# Swapping side chains on a minibinder for a Methylophaga protein

The target is a STAS/SEC14 domain-containing protein from unclassified Methylophaga, possibly just one domain of it.

Target sequence: MAMLMNFEDEALIVFYISGVLAKDEFERSLVEAEPYLQRGEAKVLSLISDFLGVDSNADWSDSSFQQRNDELIEKMAIVCEPQWKEATAIFTLKGLRPFPIIHFTAENEAAARTWLLTDTP

Starting binder: MYDRVDELIEELKEIYKSSDGSSIDEIWKIVREFIKEFAKEGFESPDALLKILEKLLEVLKEILK

All structures and outcomes here come from computation, not measurement.

1. The starting binder is our first template, the design to beat. Its Arg32, which rests on the target's Ser61, goes to Thr, and Ala39, which touches the target's Trp60, goes to Val. Against the template, the pair likely loses on binding. Thr32 keeps Ser61, and Val39 adds the target's Val54, Ser56 and Phe91, but two binder residues slip off its Ile90. The extra bulk may shift the binder's seating.

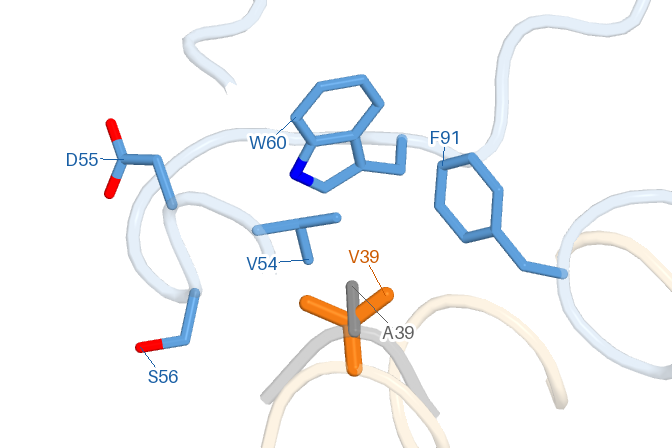
Ala39 to Val beside Val54, Ser56, Trp60 and Phe91, with the old side chain gray, the new one orange and target residues blue. Only one of the repeated predictions is pictured each time, with dashes for its possible hydrogen bonds; the text goes by what most predictions agree on, which may be fewer bonds.

2. Tyr2 to Lys comes with Leu49 to Phe. Both original residues touch the target's Glu86, and Leu49, in the third helix, also covers Ala87 and Ile90. The interface is predicted to become much weaker, and no reliable complex emerges. Perhaps the ring is too big for leucine's spot, though either swap could be responsible.

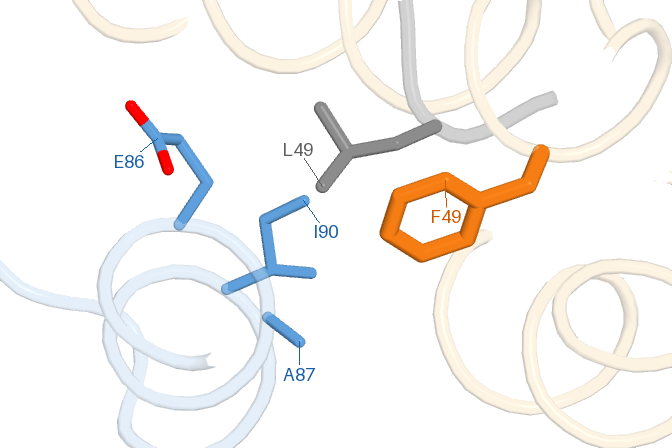
Leu49 to Phe near the target's Glu86, Ala87 and Ile90.

3. Phe38 to Lys and Leu49 to Arg replace two residues lying against the target's Ala87 and Ile90, with Phe38 also reaching Phe91. Modelled engagement of the target wanes sharply, leaving no trustworthy placement. Burying two charges against such a greasy patch is probably costly.

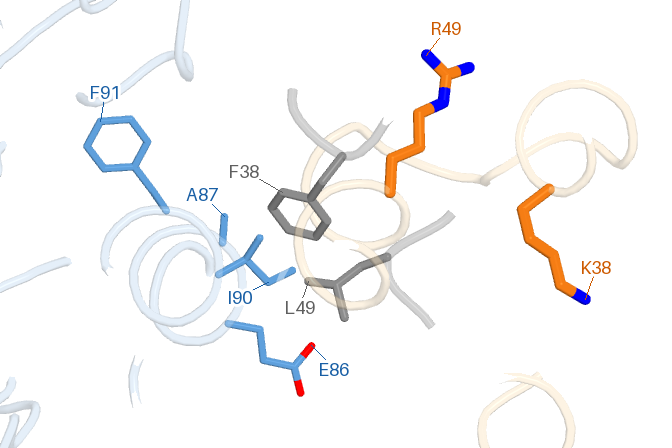
Leu49 to Arg and Phe38 to Lys, with the target's Glu86, Ala87, Ile90 and Phe91.

4. Lys13, which only grazes the target's Gly95, goes to Gln, and Phe38 leaves its place on the target's Ala87, Ile90 and Phe91 for Ile. Probably, this leaves the binder binding more tightly, and it becomes the new template. Gln13 settles on Gly95 and hydrogen bonds to the target's Lys94 backbone. Ile38 touches only Ile90, while the binder's Ile35 picks up Phe91. The new bond, the slimmer side chain or both may help.

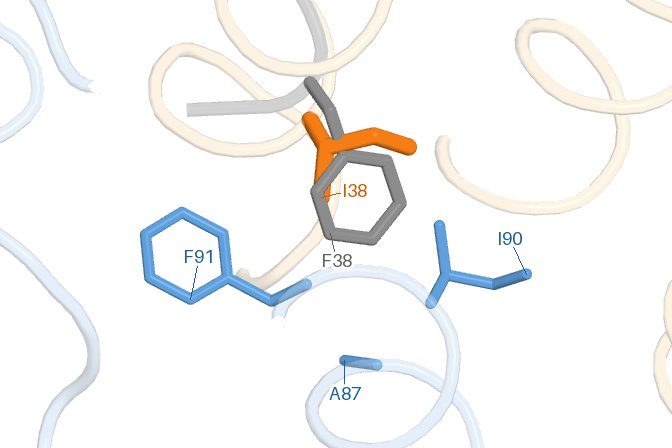
Phe38 to Ile beside the target's Ala87, Ile90 and Phe91.

5. The same positions change again: Gln13 to Arg at the target's Lys94 and Gly95, and Ile38 to Leu at its Ile90. The design likely loses on binding by a wide margin. Arg13 keeps Gly95 but drops the backbone bond, and Leu38 reaches Phe91 as Ile35 lets go of it. Reversing those two features of the template may explain the loss.

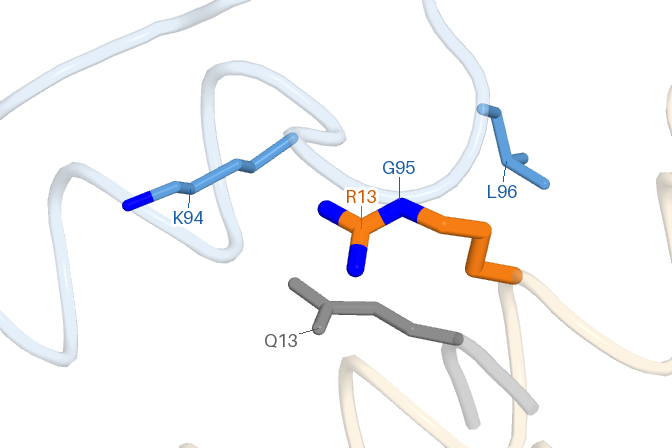
Gln13 to Arg by the target's Lys94, Gly95 and Leu96.

6. Ile9, which sits on the target's Glu86 and Ile90, goes to Thr. Arg32, hydrogen bonded in this template to the target's Ser63, goes to Asn. The predicted interface becomes far weaker. Asn32 bonds to both Ser63 and the Ser61 backbone, but Thr9 touches only Lys94, and Gln13 loses its bond. Added polar contacts may be poor payment for lost hydrophobic cover on Ile90.

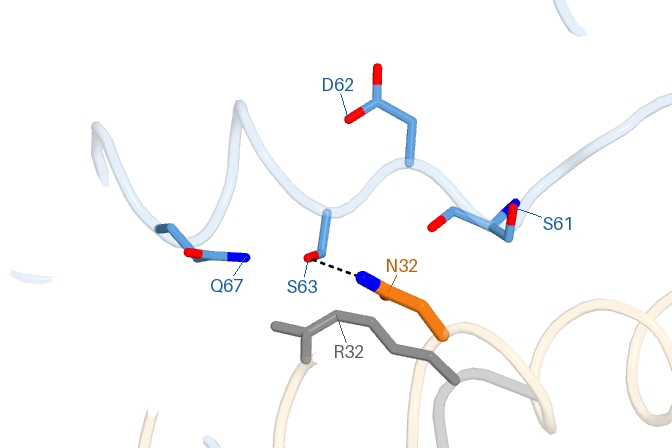
Arg32 to Asn near the target's Ser61, Asp62 and Ser63.

7. Phe43 to Tyr alters a ring surrounded by the target's Phe51, Gly53, Val54, Trp84, Ala87 and Phe91, while Leu53 to Thr alters a contact with its Ile90. Computed engagement falls steeply, and the binder finds no dependable position. Both swaps bring a hydroxyl into nonpolar surroundings, where it may lack a partner.

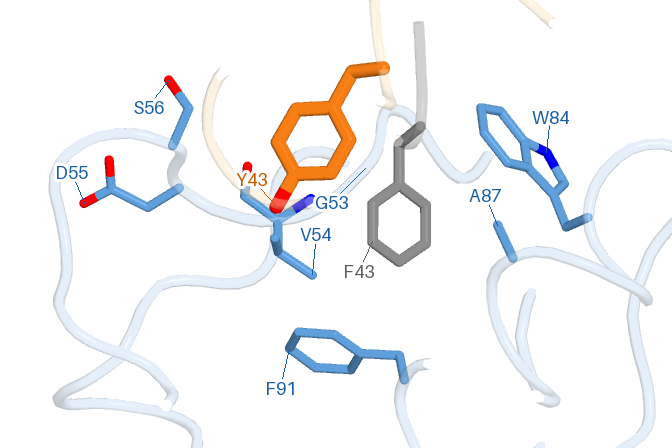
Phe43 to Tyr, overlaid on the template's pose, among the target's Gly53, Val54, Trp84, Ala87 and Phe91.

8. Ile35 to Val trims a residue touching the target's Trp60, Phe91 and Leu93, and Leu53 to Ile reshapes one touching its Ile90. The binder probably holds less tightly. Val35 no longer reaches Leu93, Ile53 has no consistent target contact, and Gln13's bond goes. Both replacements seem short on reach.

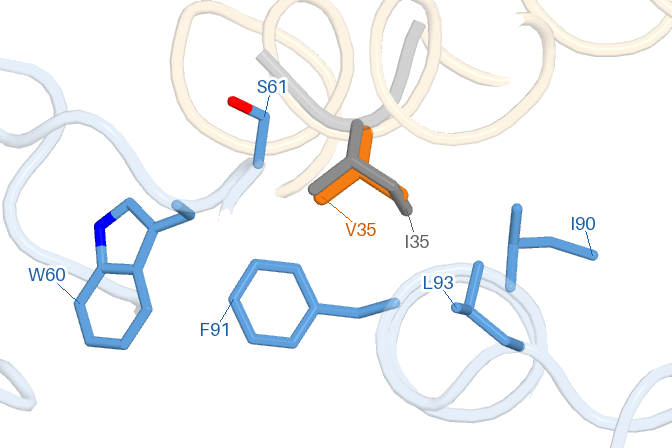
Ile35 to Val with the target's Trp60, Phe91 and Leu93.

9. Arg32 to Gln, at the target's Ser63, is paired with Ala39 to Val, at its Trp60. Against the template, this likely loses heavily on binding. With no credible complex, contacts cannot explain why, but design 1 also suffered when these two positions changed together.

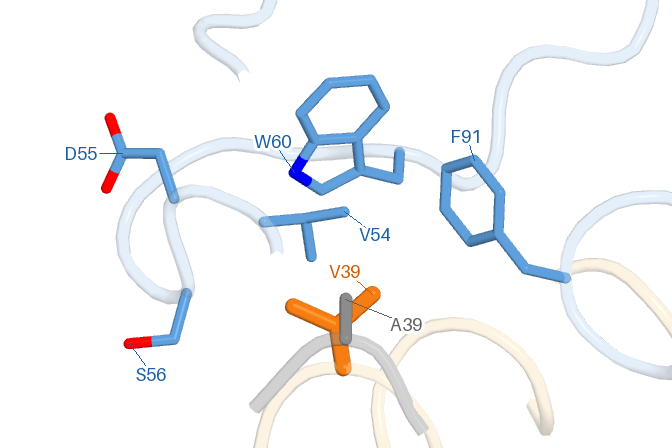
Ala39 to Val near the target's Val54, Ser56, Trp60 and Phe91.

10. Leu12 to Tyr enlarges a residue resting on the target's Leu96, and Ile38 to Ser shrinks one resting on its Ile90. The interface is expected to become much weaker, and the model cannot place the binder with confidence. Serine may leave a polar gap, and tyrosine may crowd its neighbors.

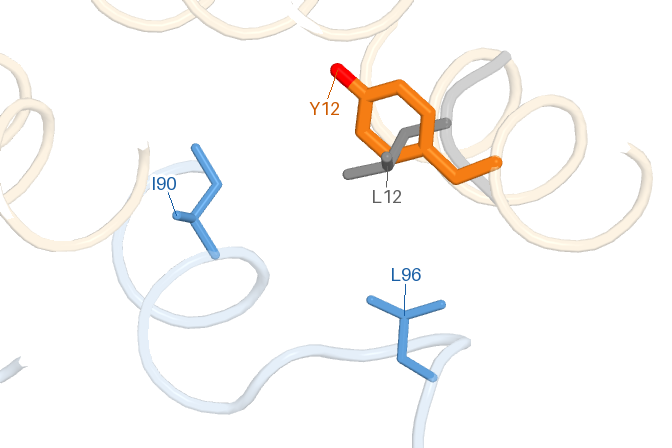
Leu12 to Tyr beside the target's Ile90 and Leu96.

11. Asp6, close to the target's equally negative Glu86, goes to Arg. So does Val31, which just brushes the target's Leu93 and Leu96. Predicted engagement wanes greatly. Arg6 forms a salt bridge with Glu86, and Arg31 touches Leu93 and bonds to the Phe91 backbone, but the binder's Trp28 leaves Leu96 and its Ile35 leaves Leu93. A charge wedged into this hydrophobic cluster may cost more than the salt bridge earns.

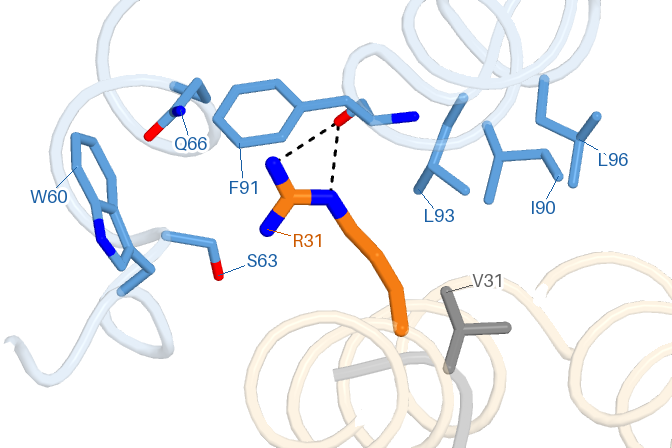
Val31 to Arg among the target's Trp60, Phe91, Leu93 and Leu96.

12. Tyr16 to His changes the ring on the target's Leu96, and Arg32 to Gln changes the partner of its Ser63. Probably, the binder now binds far less tightly. His16 keeps Leu96 and bonds to its backbone, while Gln32 keeps the Ser63 bond. Gln13's bond disappears, but otherwise the contacts offer little to explain so large a drop.

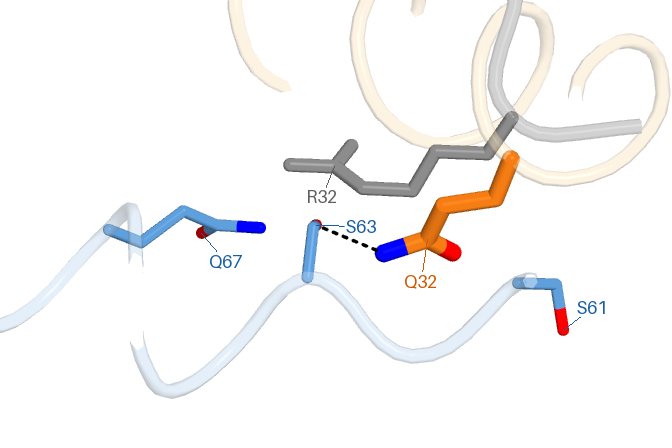
Arg32 to Gln near the target's Ser61, Ser63 and Gln67.

13. Tyr16 to Val and Leu53 to Val shorten the residues on the target's Leu96 and Ile90, respectively. The pair likely loses on binding. Both valines keep those partners, and Gln13 moves its bond from the target's Lys94 backbone to that of Gly95. Smaller side chains presumably bury less of the same surface.

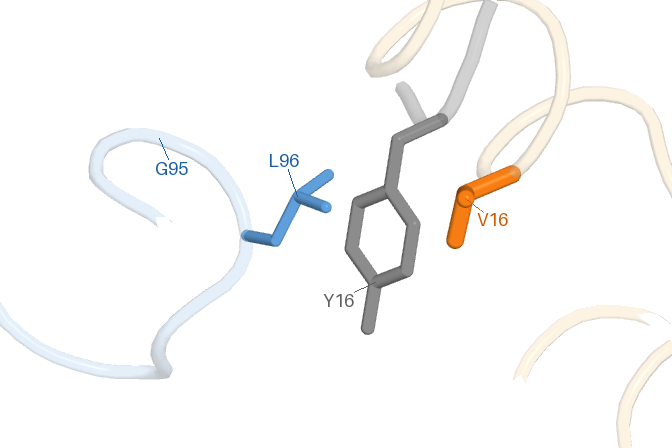
Tyr16 to Val by the target's Gly95 and Leu96.

14. Ile9, on the target's Glu86 and Ile90, goes to Leu, and Ala39, on its Trp60, goes to Asn. The modelled interface becomes far weaker, with no convincing bound arrangement. Asparagine, like valine before it, may be too large for alanine's niche, though Leu9 could share the blame.

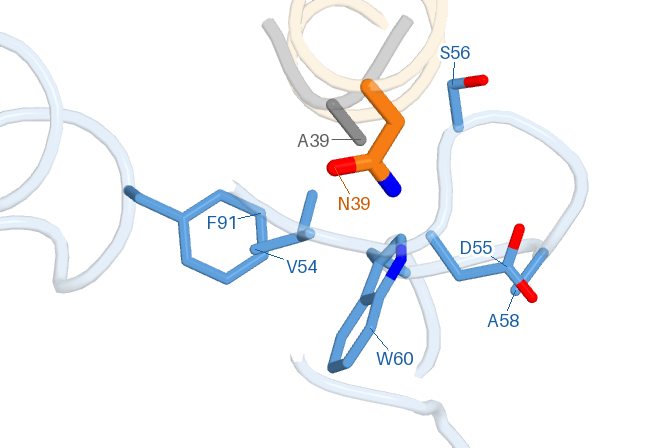
Ala39 to Asn, overlaid on the template's pose, near the target's Val54, Ser56, Trp60 and Phe91.

15. Ile35 to Met, at the target's Trp60, Phe91 and Leu93, joins Ala39 to Val, also at Trp60. Engagement is predicted to wane. Met35 adds the target's Ser61 and Val39 again spreads to Val54, Ser56 and Phe91, but the binder's Trp28 loses Leu96 and Gln13 loses its bond. Bulk here may loosen the fit elsewhere.

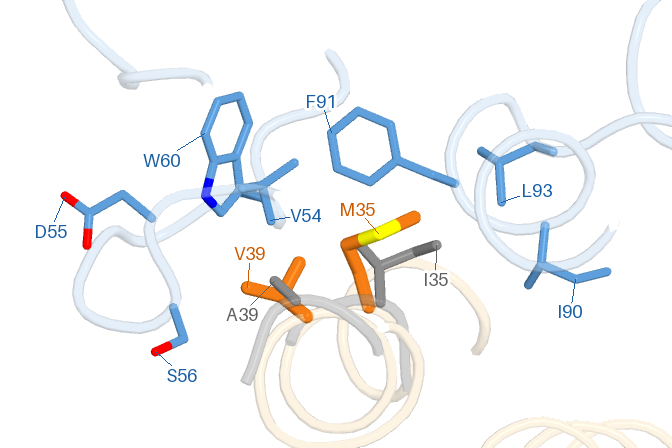
Ile35 to Met and Ala39 to Val, with the target's Val54, Trp60, Phe91 and Leu93.

16. Tyr16 to Thr replaces the ring on the target's Leu96, and Ile35 to Leu rearranges the side chain on its Trp60, Phe91 and Leu93. This probably leaves binding much looser. Thr16 keeps Leu96 and bonds to the target's Gly95 backbone, but Leu35 misses Trp60 and Gln13's bond goes. Isoleucine's particular shape and tyrosine's broad ring may both matter.

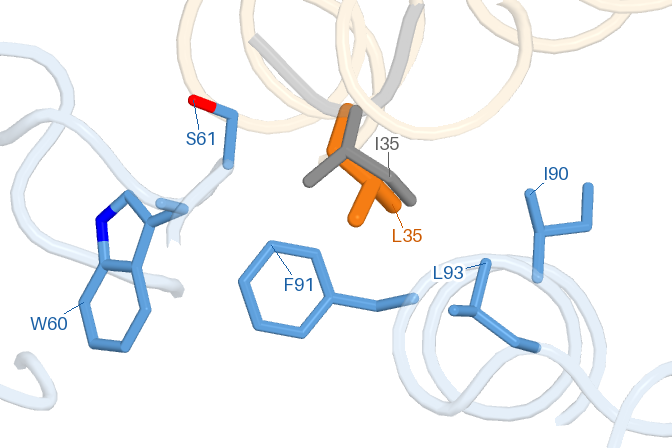
Ile35 to Leu with the target's Trp60, Phe91 and Leu93.

17. Tyr2 to Leu and Ile9 to Trp change two first-helix residues touching the target's Glu86, with Ile9 also on Ile90. Against the template, the pair likely wins on binding by a wide margin, and it is kept. Leu2 stays on Glu86. Trp9 spans the target's Ile90, Leu93 and Leu96 and bonds to its Lys94 backbone, which Gln13 releases. The binder's Arg32 also gains a bond to the target's Gln66. Tryptophan's large surface and ring NH plausibly supply packing and a hydrogen bond at once, though neither swap is tested alone.

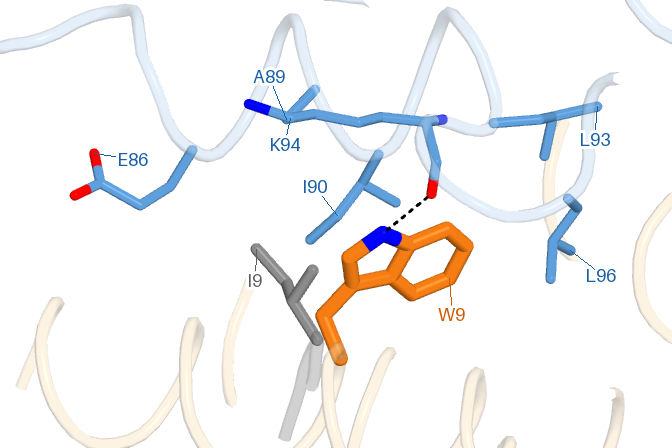
Ile9 to Trp beside the target's Ile90, Leu93, Lys94 and Leu96.

Design 17 is the best overall, with a confidently modelled interface and predicted binding far above the starting binder's. It carries Tyr2 to Leu, Ile9 to Trp, Lys13 to Gln and Phe38 to Ile.

Final binder: MLDRVDELWEELQEIYKSSDGSSIDEIWKIVREFIKEIAKEGFESPDALLKILEKLLEVLKEILK

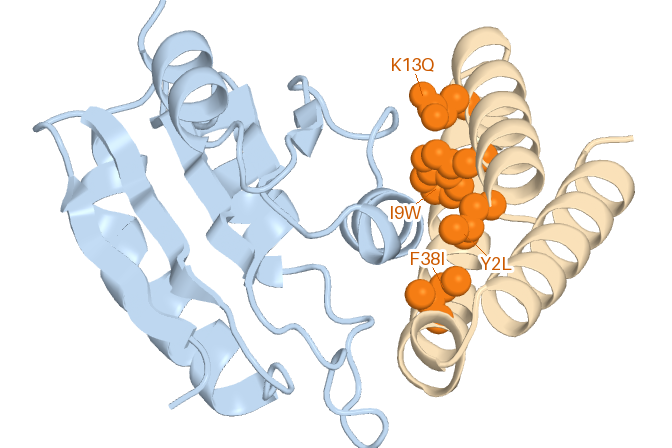
The final complex, with the target pale blue, the binder pale orange and side chains that differ from the start as orange spheres.

So what does this target want? The predictions favor close hydrophobic cover of its stretch from Ala87 to Leu96. On the binder, that means Ile38, Leu49 and Leu53 against the target's Ile90, and Leu12, Tyr16 and Trp28 against its Leu96. Binder position 9 appears to suit a large aromatic that links those patches and can hydrogen bond to the target's Lys94 backbone.

Along the binder's second helix, the predictions favor Phe43 in the pocket lined by the target's Phe51, Trp84 and Phe91, with Ile35 and a small Ala39 against its Trp60. At the polar edges, they favor the binder's long Arg32 near the target's Ser63 and Gln66, and its Gln13 beside the target's Gly95.

They disfavor charges or hydroxyls at the central hydrophobic positions, extra bulk at binder position 39, and shorter side chains at 16, 32, 35 and 53. Added hydrogen bonds or a salt bridge do not rescue designs that give up packing. Since every design changes two residues, each single-position preference remains an inference.